The target was a beta-hydroxyacyl-ACP dehydratase from Companilactobacillus, an enzyme of bacterial fatty acid synthesis. Its site combined helices, strands and loops, and the binder was a 117-residue nanobody. Nothing was measured: structures and outcomes alike came from prediction.

Target: MTTKPENLIPQRYPFEFIDKFVRVEAGVEASAIKLISINEWFFSQDNPNNLIVPRPFVIEMMAQTGVGAILSLHEGENLNVFFGGIRNAMFFKDIVPGDVLNITVKMKKIKGKVGLGSGIVLRNEVVICKADLIFIIEG

Starting nanobody: QVQLQESGGGLVQAGGSLRLSCKASGIKFMLTSYTWYRQAPGKERELVALILFTGIVETVDSVKGRFTISRDNVQNTVYLEMNNLKPEDTAVYYCNALVYFKGKQYWGQGTQVTVSS

Structure prediction before any mutation:
């Protein structure tokens, strides 16, 4: 199933970090695309000498993608999901304007209150970032 | 039925401080971006500060260093700490919550902040 972010996020800027959901399998996996524009607002926050996507925003992109998998499982429920943190984050390459990111989060485990996701970011089939994501699920 | 209730506004002298609160009910305080907006009489509503799902915060330049946004997941509340207030900060302040996957925004009814010299 392919879902565009504007159908999921009614206010696009500055909140939108996902351009398009490519695939959402409820409770299992979500994939999304993000195009990195030179005009992204988070570039103006960084050193103006360096147009590299700050690592925390890459984590935000993965976290938003993983949310798609979790909330799609519980559509219509009053579900409470918090970000619990990251583990084993690896950033292999810098992300710059002009990049097209393919973001996938696979849910490894959803037991009780805890969702564990494995996130990967690709550029042209090359892994540029990996992280384990922790979600706290109540409700 | 999601509801956002702002509080903490009032009249304060220039240089003073206020803390605004936005309490969420009908949806547990979770998986949303929260944004504070303000609207002065005769002007358009403008963004003031935001806090993202992973905890990233941002404030607009005009209030940078003076205003701080935060969230308390236990109390389901988002705060705006406002320091060194100026008359140009006078406005109705609104809380907005965005639920990413659901694509829905929720607005509070606003709280008045008046800064006198």
């Amino acid at each position: 199933m392919t879902t565009k972010p504007e159908n999921l996020i009614p206010q696009r800027y500055p909140f939108e970090f996902i351009d398009k959901f490519v695939r959402v399998e409820a409770g299992v996996e979500a994939s999304a695309i993000k195009l990195i524009s030179i005009n992204e607002w988070f570039f103006s926050q960084d050193n103006p000498n360096n147009l590299i996507v700050p690592r925390p925003f890459v984590i935000e992109m993965m976290a938003q993608t993983g949310v798609g998998a979790i909330l799609s499982l519980h559509e219509g429920e009053n579900l409470n999901v918090f970000f619990g943190g990251i583990r084993n984050a690896m950033f292999f390459k810098d992300i710059v304007p002009g990049d097209v990111l393919n973001i996938t989060v696979k849910m490894k485990k959803i037991k009780g209150k805890v969702g564990l996701g494995s996130g990967i970011v690709l550029r042209n089939e090359v892994v540029i970032c990996k992280a384990d994501l922790i979600f706290i699920i109540e409700g | 039925q999601v509801q956002l209730q702002e509080s903490g506004g009032g009249l304060v002298q220039a240089g003073g401080s206020l803390r605004l609160s936005c309490k969420a009910s009908g949806i547990k305080f979770m998986l949303t971006s929260y944004t504070w907006y303000r609207q002065a009489p005769g002007k358009e509503r403008e963004l003031v500060a935001l806090i993202l799902f992973t905890g990233i915060v941002e404030t607009v330049d005009s209030v940078k260093g003076r205003f701080t946004i935060s969230r308390d997941n236990v109390q389901n509340t988002v705060y705006l700490e406002m320091n060194n207030l100026k008359p140009e900060d006078t406005a109705v302040y609104y809380c907005n919550a965005l639920v990413y996957f659901k694509g829905k925004q929720y607005w509070g009814q606003g709280t008045q902040v008046t800064v006198s010299s």

Numbering is sequential along each chain, without an antibody scheme. Residues are the binder's unless marked as the target's, and each step was compared with the parent, the best design so far.

The first step, phenylalanine 29 to serine with leucine 98 to tyrosine, brought no predicted change. In CDR3, Tyr98 kept the contact with target Phe15 and added a hydrogen bond to target Glu16, while position 29 remained peripheral. The parent stayed.

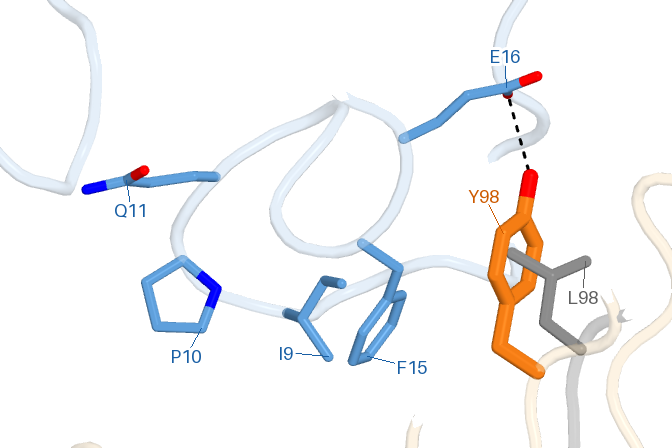
Leucine 98 to tyrosine near target Phe15 and Glu16, with the old side chain gray, the new orange and the target blue. Here and below, any dashes link polar atoms that lie close in one sampled model; a bond that most other predictions lack is treated as absent in the text.

Swapped into the parent, tyrosine 100 to serine did not alter predicted binding. The pose shifted, and serine still touched target Gln64 but lost the hydrogen bond. The substitution was not kept.

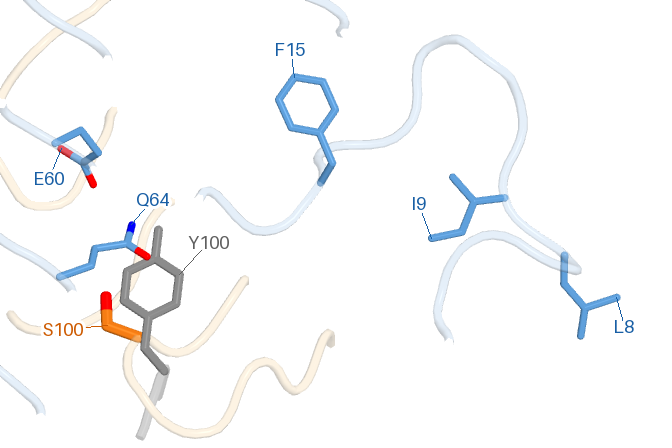
Tyrosine 100 to serine near target Phe15 and Gln64.

Predicted affinity decreased after glycine 26 to glutamine, phenylalanine 29 to tyrosine, phenylalanine 101 to leucine and glycine 103 to tyrosine. Only Phe101 had made substantial contact, against target Gly68, Leu71 and Ser72. The discarded variant could not be placed reliably, so the cause remained uncertain.

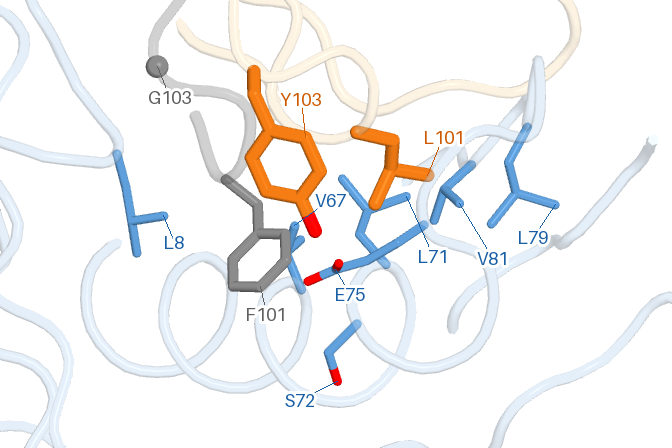
Phenylalanine 101 to leucine and glycine 103 to tyrosine, overlaid on the parent's pose near target Leu71 and Ser72.

With phenylalanine 29 to leucine and leucine 31 to alanine, the variant was predicted to bind tighter. Leu29 took over target Leu71 from position 31, whose smaller alanine met target Val67. This CDR1 pair perhaps fitted the hydrophobic patch better, and it became part of the parent.

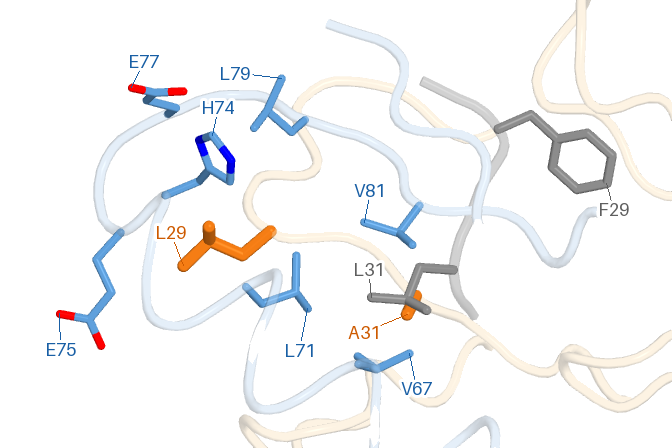
Phenylalanine 29 to leucine and leucine 31 to alanine near target Val67 and Leu71.

For leucine 29 to tyrosine, phenylalanine 53 to lysine, threonine 54 to glutamine and leucine 98 to glutamine, the modelled interface bound far worse. No dependable pose emerged, and the set was dropped. In CDR2, Phe53 had filled a pocket of target Ala63, Val67, Val81, Phe82, Phe83 and Phe135, while Thr54 hydrogen-bonded to target Glu60. Burying lysine there would plausibly be costly, though no substitution was isolated.

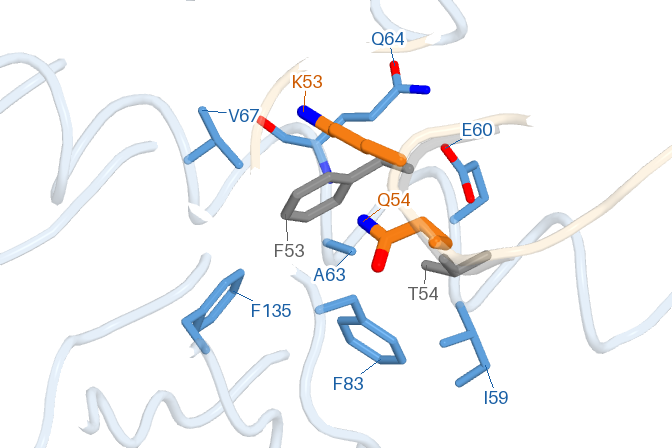
Phenylalanine 53 to lysine and threonine 54 to glutamine, overlaid on the parent's pose near target Glu60 and Phe83.

Threonine 35 to serine, isoleucine 56 to phenylalanine, tyrosine 100 to aspartate and phenylalanine 101 to isoleucine left the prediction level with the parent. Positions 35 and 56 kept their partners. In a shifted pose, Asp100 let go of target Phe15 and Gln64, and Ile101 settled against target Ile18 and Phe21. None was retained.

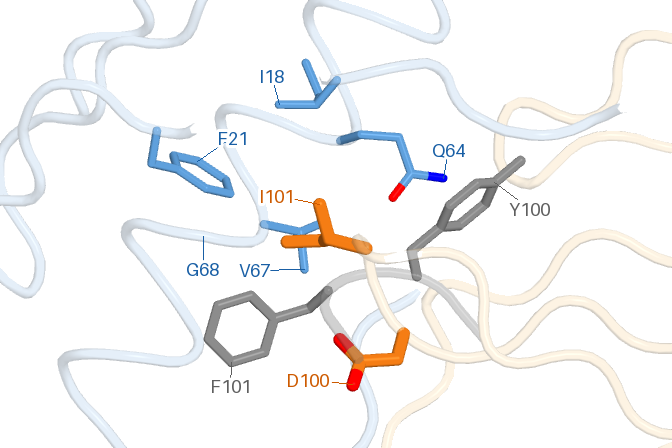
Tyrosine 100 to aspartate and phenylalanine 101 to isoleucine near target Ile18, Phe21 and Gln64, with the parent overlaid on the new pose.

Isoleucine 56 to threonine likewise did not alter computed binding. Threonine held target Pro56 but lost target Phe57, which Glu58 picked up, perhaps in compensation. Isoleucine stayed.

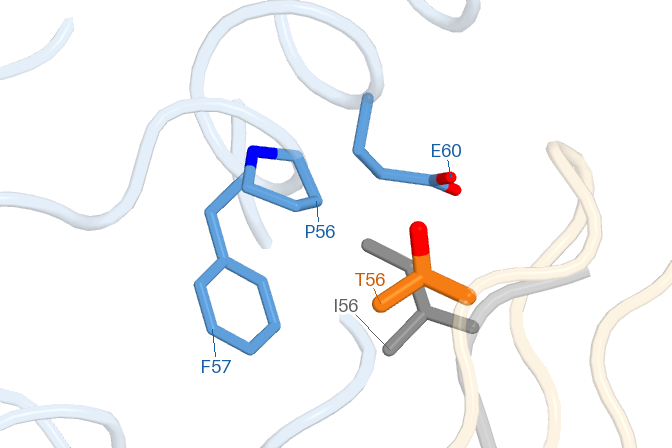
Isoleucine 56 to threonine near target Pro56 and Phe57.

Predicted affinity increased with threonine 32 to glycine, serine 33 to glutamine, phenylalanine 101 to tyrosine and glutamine 105 to asparagine. The pose moved, and Gln33 and framework Tyr37 hydrogen-bonded to the backbone of target Phe15. Asn105 reached target Pro14 and Glu16, Tyr101 stayed against target Gly68, Leu71 and Ser72, and position 32 remained uninvolved. The new polar anchoring may have helped, and all four were carried forward together.

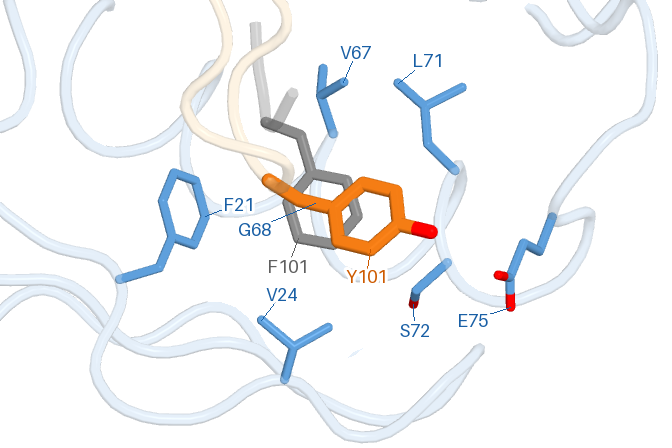
Phenylalanine 101 to tyrosine near target Gly68, Leu71 and Ser72.

The variant with threonine 54 to phenylalanine and tyrosine 100 to aspartate was predicted to bind far more weakly. It had no reliable pose and was discarded. Aspartate had been tolerated in an earlier combination, so suspicion fell on Phe54, which put a bulky ring in place of a hydroxyl that bonded to target Glu60.

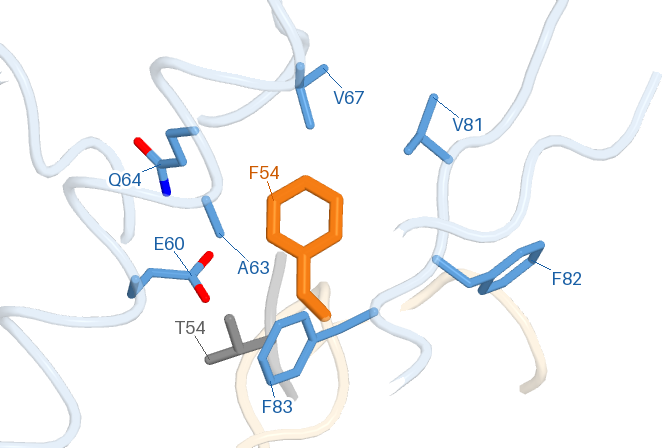
Threonine 54 to phenylalanine near target Glu60 and Phe83.

For leucine 50 to glutamate, the modelled interface bound far worse. Leucine had rested against target Phe15 and Trp41, whereas glutamate only grazed the tryptophan, and the Tyr37 hydrogen bond disappeared. A carboxylate probably suited this aromatic patch poorly, and leucine stayed.

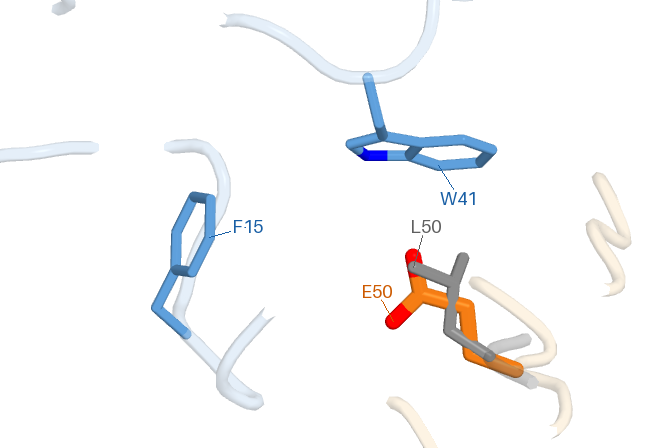
Leucine 50 to glutamate near target Phe15 and Trp41.

Glycine 26 to glutamate, leucine 50 to tyrosine, tyrosine 100 to phenylalanine and asparagine 105 to tyrosine gave no predicted change. Tyr50 preserved both aromatic contacts, Tyr105 still bonded to target Glu16, and Glu26 remained marginal. Phe100 kept its packing but lost the hydrogen bond to target Gln64. The parent was retained.

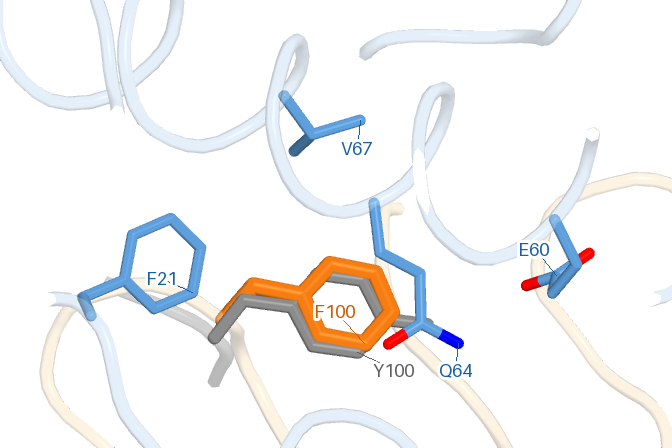
Tyrosine 100 to phenylalanine near target Phe21, Gln64 and Val67.

Swapped into this parent, tyrosine 100 to serine boosted predicted binding and was kept. Serine gave up packing against target Phe21 and Val67 but preserved the bond to target Gln64, while framework Arg45 gained one to target Tyr13. Its earlier neutrality suggested that the benefit depended on the surrounding residues and pose.

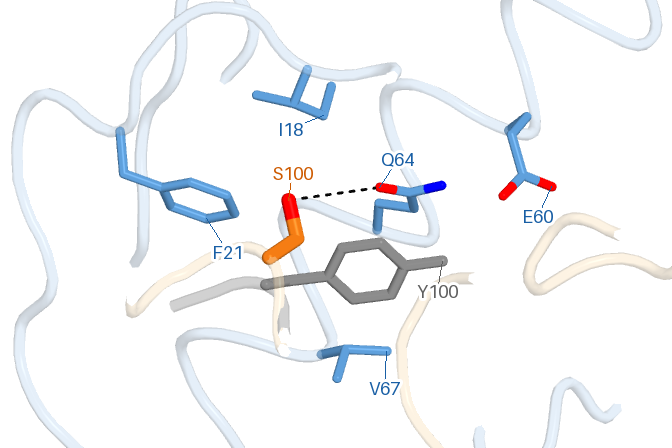
Tyrosine 100 to serine near target Phe21, Gln64 and Val67.

Expected affinity decreased after glycine 26 to isoleucine, lysine 28 to arginine, asparagine 96 to aspartate and tyrosine 101 to arginine. Tyr101 had lain among target Phe21, Val24, Gly68, Leu71 and Ser72, bonding to target Glu75. Arginine left that site for a backbone hydrogen bond with target Arg12, and the shifted pose lost both bonds to target Phe15. Losing the ring was a plausible but unproven cause, and the set was dropped.

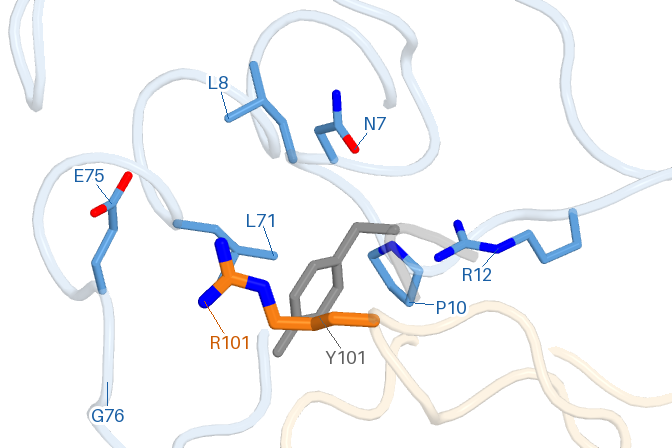
Tyrosine 101 to arginine near target Arg12, Leu71 and Glu75, with the parent overlaid on the new pose.

The glycine 32 to alanine variant was predicted to bind tighter and became the parent. Neither residue made lasting target contact, although Asn76 gained a hydrogen bond to target Asn80. Alanine may have stiffened CDR1, but its contacts offered no explanation.

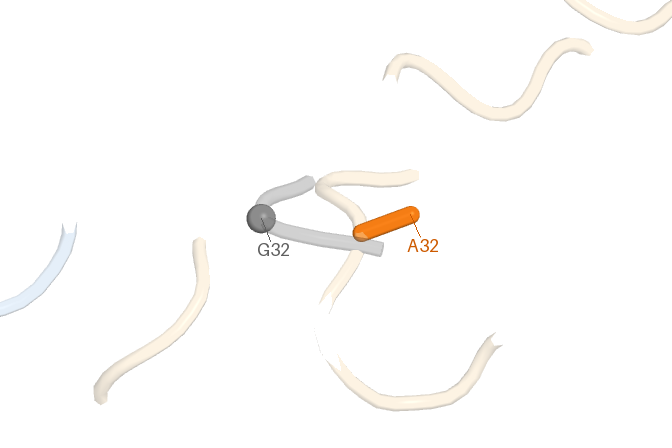
Glycine 32 to alanine, with no target residue close enough to draw.

For phenylalanine 53 to tyrosine with asparagine 96 to tryptophan, the modelled interface bound worse. Tyr53 stayed in the pocket and added hydrogen bonds to the backbone of target Val81 and Phe83, while Trp96 spread over target Pro14, Phe15 and Glu16. However, the bonds from Ser100 and Asn76 vanished. The added bulk may have disturbed the fit, and neither was kept.

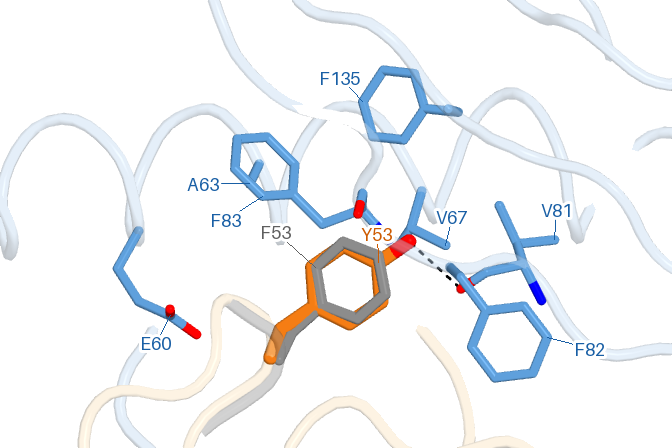
Phenylalanine 53 to tyrosine near target Val81 and Phe83.

Tyrosine 34 to threonine with isoleucine 56 to phenylalanine was a predicted improvement and was kept. Position 34 stayed off the interface, and Phe56 met target Pro56 and Phe57 as isoleucine had. The pose shifted, bringing Lys28 and Ala31 onto target Phe82 and Gln33 onto target Phe17. Neither substitution could be credited alone.

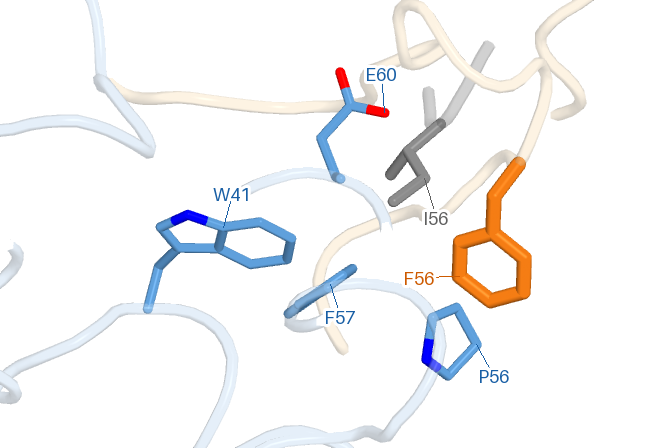
Isoleucine 56 to phenylalanine near target Pro56 and Phe57.

That design was the best overall, with a confidently modelled interface and far better predicted binding than the start. It carried Leu29, Ala31, Ala32, Gln33, Thr34, Phe56, Ser100, Tyr101 and Asn105.

Final nanobody: QVQLQESGGGLVQAGGSLRLSCKASGIKLMAAQTTWYRQAPGKERELVALILFTGFVETVDSVKGRFTISRDNVQNTVYLEMNNLKPEDTAVYYCNALVSYKGKNYWGQGTQVTVSS

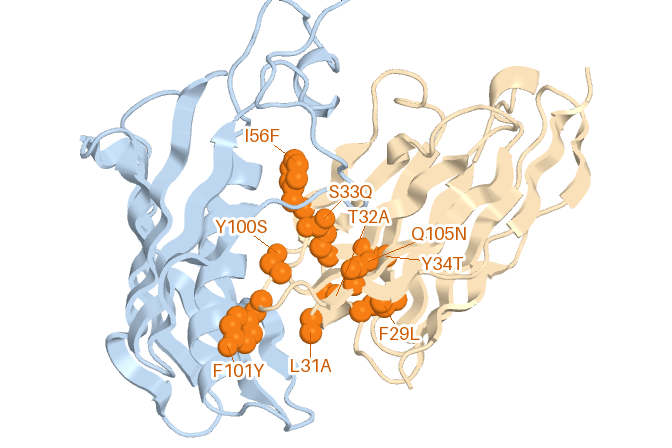
The final complex, with the target pale blue, the binder pale orange and side chains differing from the start as orange spheres.

The predictions favored a hydrophobic core with polar anchors: Phe53 in the target's pocket, Thr54 bonded to target Glu60, leucine or an aromatic at 50 against target Trp41, and a ring at 101, ideally placed to meet target Leu71 and Glu75. Gln33 and Tyr37 held the backbone of target Phe15. Serine at 100 suited target Gln64 in the later designs, alanine was preferred to glycine at 32, and position 56 was permissive. The clearest thing to avoid was glutamate at 50. Lysine or tyrosine at 53, larger residues at 54 and arginine at 101 were also suspect, though each was tested only alongside other substitutions.